# Changing a minibinder against a cyanobacterial nuclease

The starting design was a helical minibinder of 70 residues, and its target was a nuclease from Cyanophyceae.

Target sequence: MRMNPQSADLLTQLQAATAGLLWLSEMDAPFQVKHWSYPADTPLTTEALLQLTKQPPNALVKALAVDDFFAGATEDQDWFGEEEKAIAARYRELVALLKQHLSDLTVYQVGEVTLDIYVVGRTPEGELVGLATQASET

Starting binder: PEVEELIRRLVEALREGNFDVQEVEELLRELKRAIRASESEDAPRYWQWFFLLRFIVRRKIRREEARRRQ

This is the structural model for those sequences.
Amino acid sequence: MRMNPQSADLLTQLQAATAGLLWLSEMDAPFQVKHWSYPADTPLTTEALLQLTKQPPNALVKALAVDDFFAGATEDQDWFGEEEKAIAARYRELVALLKQHLSDLTVYQVGEVTLDIYVVGRTPEGELVGLATQASET
Amino acid sequence: PEVEELIRRLVEALREGNFDVQEVEELLRELKRAIRASESEDAPRYWQWFFLLRFIVRRKIRREEARRRQ
């Protein structure tokens, strides 16, 4: 069975929601939309995450709740101008789309100085879908 | 208060159509130093705000440079 039509629609929506959006840190990185082949009834372990993402098996992995990872990107501040508000609105749309379609949302940060970041959730059919990006720590 | 004060000064400096690039870049440097010195539980949020503001400032500078060439 290939990816079902609702999952294909989700990937398209995620691609549109992330087009031109950058994760901002010491480096600026785009998002890539991802679908990972993994058994629907099997919990995602750190070892499986590293294997699926082709990372070293001994890489450091930190897991965050999706709201904790995006907290600084989604909230308007009283000093925001129009450009800042527009960026925050895009992040709010992205988080809402992820939560609307995916369960068990978790953000995995892999590495130490340059981080590979994976936002991972499950579709109702149990498929792993999400995003990849990068950050440099300060 | 020092971090938030520097943000306010930076935002005010950027309101002008022809803002002073050297002033704005110095404010960004001061903001970075203030965040490093703050030892606040809010440091991760302050860094996110810093990177956002730096991104916006860099875009505004590029637009200003492009405008002058036309």

Helix 3 supplied most of the interface, lying against the target's strand residues L22 and L24, its loop around W79, and its helical residues E83, E84 and I87. Helix 1 also touched W79, while helix 2 reached target E26. All structures and binding effects here were computed, and only experiments could confirm them.

Each mutant was built from, and compared with, the incumbent, the best design up to that point. All changes were in the binder.

## 1. Mutant V11A, F55Y

In helix 1, V11 rested on target W79; in helix 3, F55 lay against target L22, L24 and I87. The pair was predicted to boost binding, and both changes entered the incumbent.

Each new residue kept the same partners. Binder R8 gained a salt bridge to target D78 and binder R15 a hydrogen bond to the W79 backbone, although binder R59 lost target E83. The smaller alanine may have let helix 1 settle closer.

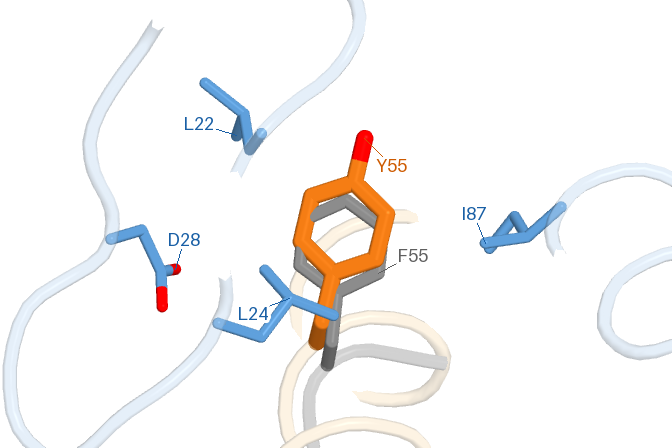
F55Y beside target L22, L24, D28 and I87, with the old side chain gray, the new one orange and target residues blue. Only one of the repeated predictions is pictured each time, with dashes for its possible hydrogen bonds; some don't hold up in repeat predictions, and the text doesn't count them.

## 2. Mutant R36D, Y55L

R36 in helix 2 had no lasting target contact, whereas Y55 covered the hydrophobic patch of L22, L24 and I87. Predicted binding was essentially unchanged, so the incumbent stayed.

D36 remained unengaged, and L55 reached only target L24. Binder L52 now also touched L24, perhaps compensating for the missing ring.

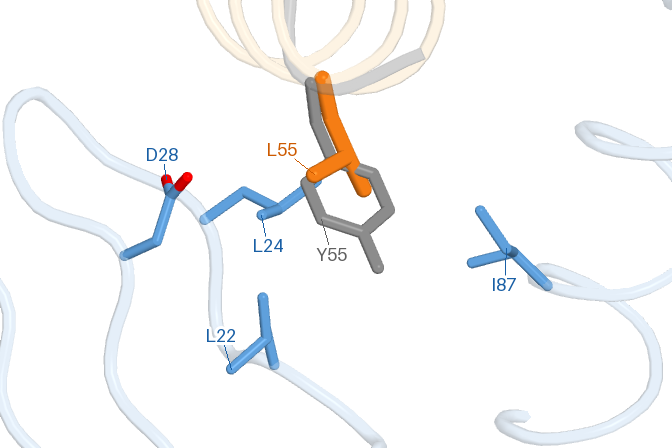
Y55L with target L22, L24, D28 and I87.

## 3. Mutant W49Y, Y55L

Here the same leucine substitution accompanied a change to W49, which lay on target Q77 and W79. This combination was expected to reduce affinity.

Y49 added contact with target G72 and a hydrogen bond to Q77, but L55 only grazed L24. Binder L52 left target I87, and R8 and R15 lost their polar links. Thinner coverage of the hydrophobic patch may have contributed.

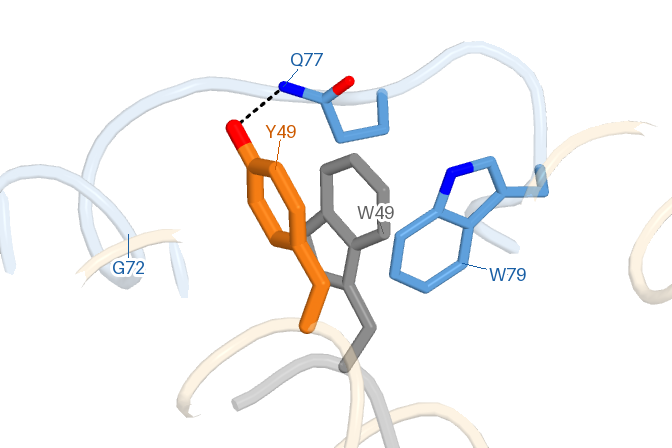
W49Y with target G72, Q77 and W79.

## 4. Mutant R8Q, R54K

R8 paired with target D78 and leaned on W79, while R54 in helix 3 hydrogen-bonded to the target backbone at S25 and E26. Replacing both was predicted to impair binding.

Q8 still touched W79 but offered D78 only a neutral hydrogen bond. K54 traded the backbone bonds for a salt bridge to E26. Arginine's charged, branched tip may have suited either site better.

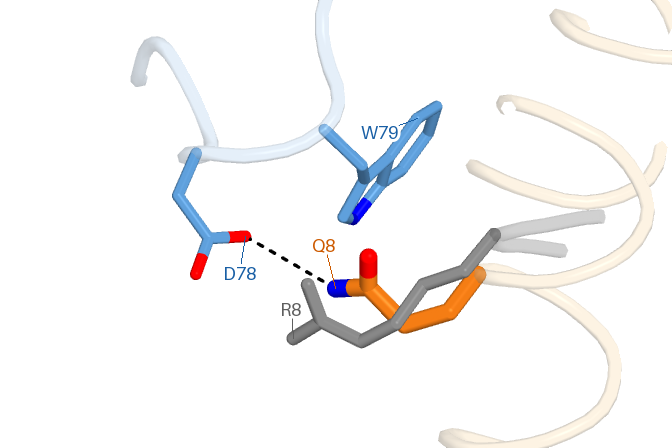
R8Q beside target D78 and W79.

## 5. Mutant W49L, I56H

W49 contacted the target loop at Q77 and W79; I56, further along helix 3, met target E83, E84 and I87. The changes were predicted to diminish binding sharply.

L49 retained only Q77, and H56 lay against W79 and E84. Helix 1 lost its polar links and I7's contact with W79. Removing the large ring and introducing a polar one probably disturbed the fit around this loop.

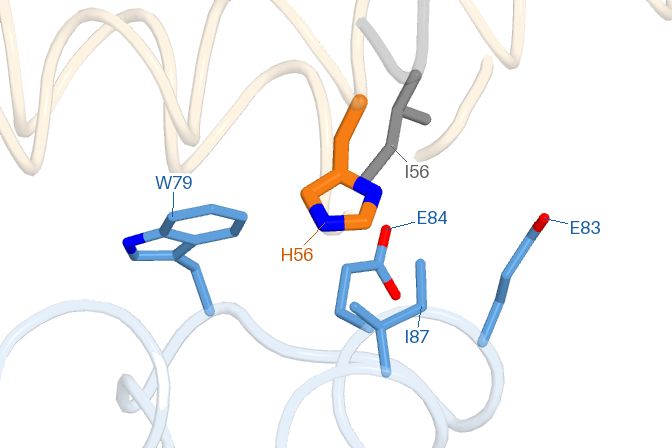
I56H among target W79, E83, E84 and I87.

## 6. Mutant A11V, L53F

A11 and L53 approached target W79 from helices 1 and 3. Enlarging both was expected to reduce affinity greatly.

V11 and F53 still touched W79, but binder R8 and R15 lost their bonds to the loop. Extra bulk plausibly displaced it.

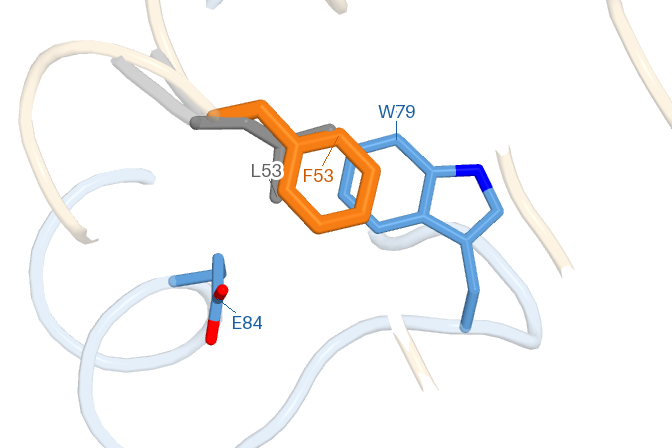
L53F near target W79 and E84.

## 7. Mutant Q48L, F51L, R59K

Along helix 3, Q48 brushed target F69 and G72, F51 spanned L24, S25, E26 and T138, and R59 skimmed E83. The mutant was predicted to impair binding severely.

L48 settled on G72 and K59 remained marginal. L51 no longer reached E26 or T138, and binder K32 and R54 lost bonds to E26. The missing aromatic surface was a likely cause, though it was not tested alone.

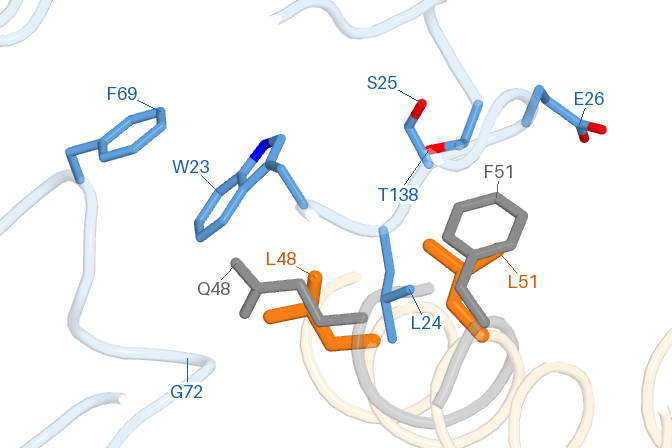
F51L and Q48L with target W23, L24, S25, E26, F69, G72 and T138.

## 8. Mutant A11L, Q48M, I56R

A11 touched target W79, Q48 lightly met F69 and G72, and I56 sat against E83, E84 and I87. Together, the substitutions were predicted to diminish binding.

M48 reached target W23, G72 and A73, while R56 formed a salt bridge with E84 and bonded to the W79 backbone. L11 stayed on W79, yet binder R8 and R15 again lost their polar links. Crowding near the loop may have outweighed the gains.

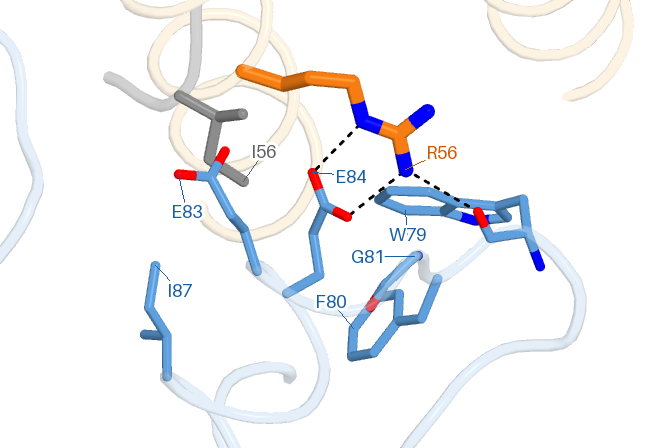
I56R with target W79, F80, G81, E83, E84 and I87.

## 9. Mutant R15Y, L52I, Y55I

R15 bonded to the backbone of target W79, L52 contacted F80, E84 and I87, and Y55 covered L22, L24 and I87. A large reduction in affinity was expected for this mutant.

Y15 preserved the backbone bond, but I52 shifted to W79 and F80, and I55 kept only L24. Neither isoleucine reached I87, suggesting that side chains branched near the backbone fitted poorly here.

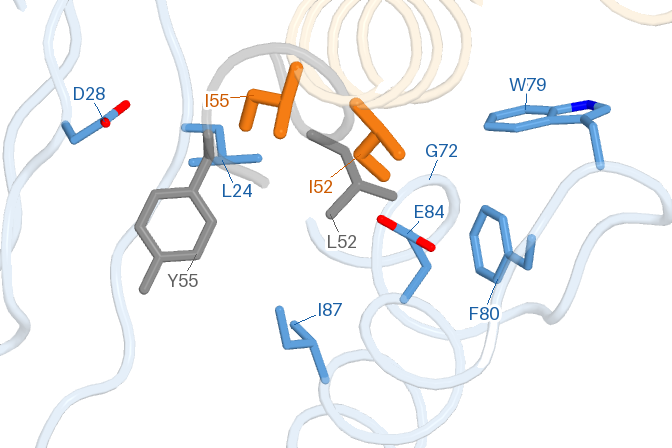
L52I and Y55I with target L24, D28, G72, W79, F80, E84 and I87.

## 10. Mutant L53R, K60L

L53 lay against target W79, and K60, later in helix 3, was just within reach of E83. These changes were predicted to impair binding heavily.

L60 made no lasting contact. R53 still met W79, but binder R8, A11 and R15 all lost interactions with the loop. A long, charged residue probably disrupted this hydrophobic pocket.

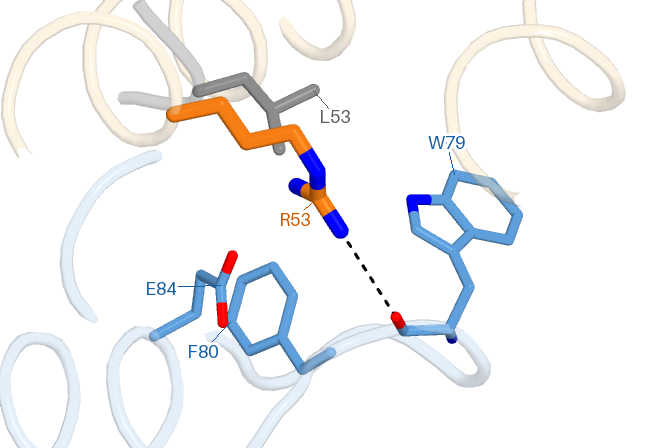
L53R beside target W79, F80 and E84.

## 11. Mutant Q48H, W49Y, I56L

Q48 grazed target F69 and G72, W49 rested on Q77 and W79, and I56 met E83, E84 and I87. The trio was expected to enhance affinity and was carried forward as the new incumbent.

H48 contacted G72, A73 and Y91. Y49 kept tryptophan's partners, added G72 and hydrogen-bonded to Q77, while L56 retained E83 and E84. Binder R15 exchanged its backbone bond for a salt bridge to target E84, and R59 paired with E83.

Broader packing and charge pairing may explain the gain. W49Y had also appeared in the unsuccessful third mutant, so its companions evidently mattered.

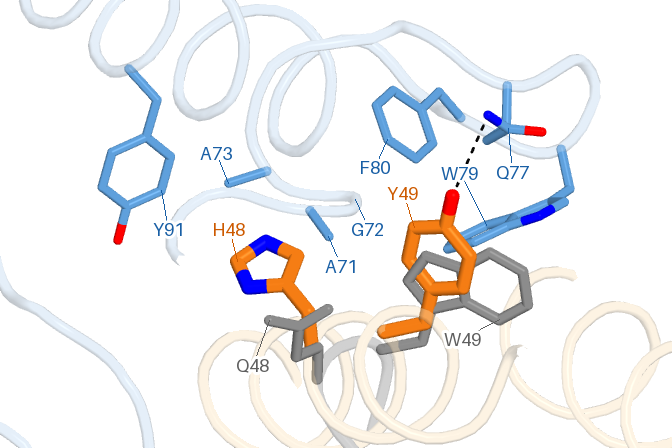
W49Y and Q48H with target A71, G72, A73, Q77, W79, F80 and Y91.

## 12. Mutant H48Q, F51Y, R58K

H48 touched target G72, A73 and Y91, F51 spanned L24, S25, E26 and T138, and R58 in helix 3 had no regular partner. Expected affinity stayed about level, and the incumbent remained.

Q48 only brushed G72, K58 stayed free, and Y51 hydrogen-bonded to T138. Either histidine's contacts were dispensable or other gains offset their loss.

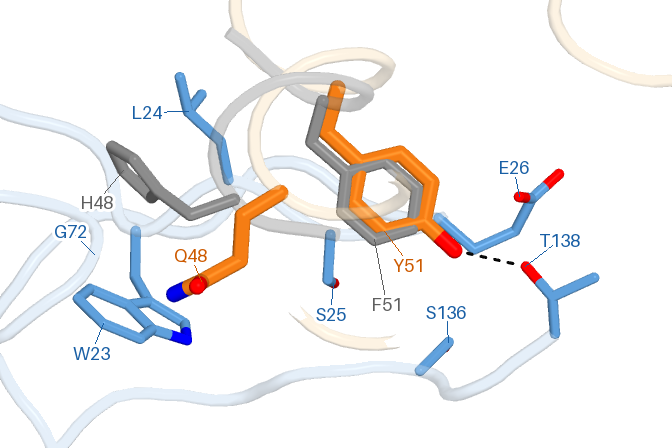
F51Y and H48Q with target W23, L24, S25, E26, G72, S136 and T138.

## 13. Mutant R15Y, L52V

R15 paired with target E84, and L52 nestled among L24, F80, E84 and I87. Changing them was predicted to diminish binding substantially.

Y15 touched G81 and hydrogen-bonded to E84 without balancing its charge. V52 scarcely reached the target, and binder Y55 lost I87. The shorter valine likely left the interface underfilled.

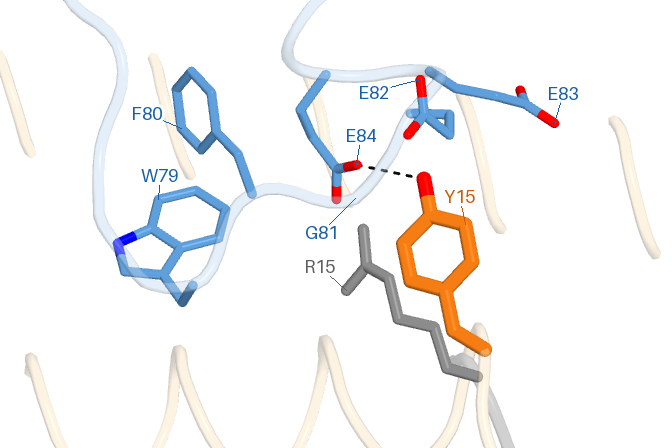
R15Y with target W79, F80, G81, E82, E83 and E84.

## 14. Mutant R9E, K32R, F51Y

R9 in helix 1 had no lasting target contact, K32 in helix 2 paired with target E26, and F51 covered L24, S25, E26 and T138. No appreciable shift in binding was predicted, and the changes were not kept.

E9 stayed free, R32 preserved the salt bridge, and Y51 kept the ring's contacts while hydrogen-bonding to E26. Conserving charge and ring shape at the interface probably explained the tolerance.

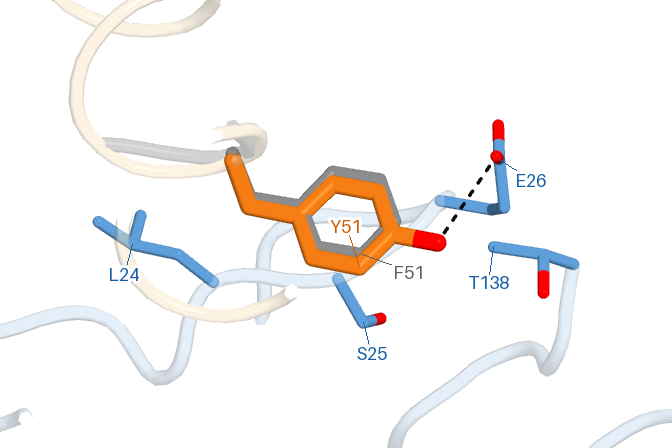
F51Y against target L24, S25, E26 and T138.

## 15. Mutant R36N, Y49E, L53M

R36 skimmed target T138, Y49 lay on G72, Q77 and W79, and L53 touched W79. This set was expected to reduce affinity.

N36 was unengaged, and M53 stayed on W79. E49 hydrogen-bonded to W79 but lost G72 and the bond to Q77, while binder R8 released D78 and W79. Replacing a ring with a negative charge may have unsettled this already acidic loop.

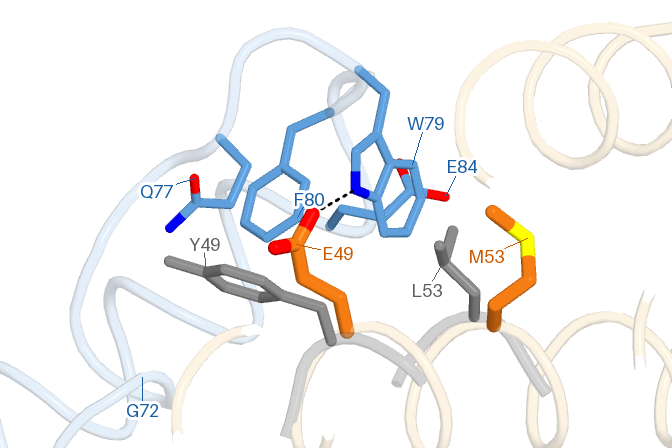
Y49E and L53M with target G72, Q77, W79, F80 and E84.

## 16. Mutant R15L, K32Y, L56N

R15 and K32 formed salt bridges with target E84 and E26, respectively, and L56 lay against E83 and E84. The substitutions were predicted to impair binding markedly.

L15 only grazed G81. Y32 and N56 made neutral hydrogen bonds to E26 and E84, and binder R59 lost its bridge to E83. Hydrogen bonds apparently could not replace charge pairing on this acidic surface.

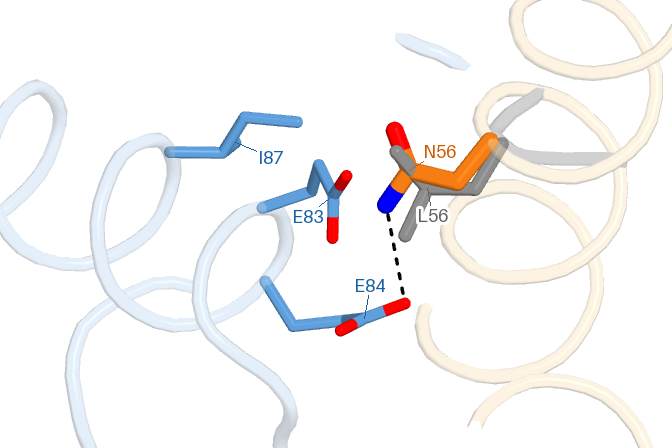
L56N beside target E83, E84 and I87.

## What this target wants

Mutant 11 was the best overall. It carried V11A, Q48H, W49Y, F55Y and I56L, had a confidently modelled interface, and was predicted to improve binding over the start.

Final binder: PEVEELIRRLAEALREGNFDVQEVEELLRELKRAIRASESEDAPRYWHYFFLLRYLVRRKIRREEARRRQ

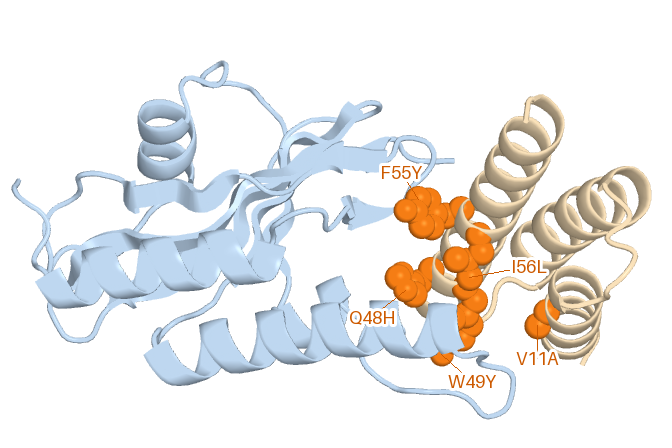
The final complex, with the target pale blue, the binder pale orange and side chains that differ from the start as orange spheres.

Because changes came in groups, preferences at individual positions remained inferences. Around target W79, the predictions favored a small residue at binder position 11, an aromatic at 49 and leucine at 53. Across the patch of target L22, L24 and I87, they favored leucine at 52 and tyrosine at 55, although leucine at 55 was tolerated in one combination. Position 51 accepted either phenylalanine or tyrosine, and 56 suited leucine or isoleucine. Histidine at 48 fitted but did not appear essential.

At the acidic rim, the predictions favored positive binder residues: R8 for target D78, R15 for E84, R59 and R63 for E83, and K32 or R32 with R54 for E26. They argued against crowding W79, losing the rings at 49 or 51, putting valine or isoleucine at 52, placing polar residues at 53 or 56, and trading the salt bridges for neutral hydrogen bonds.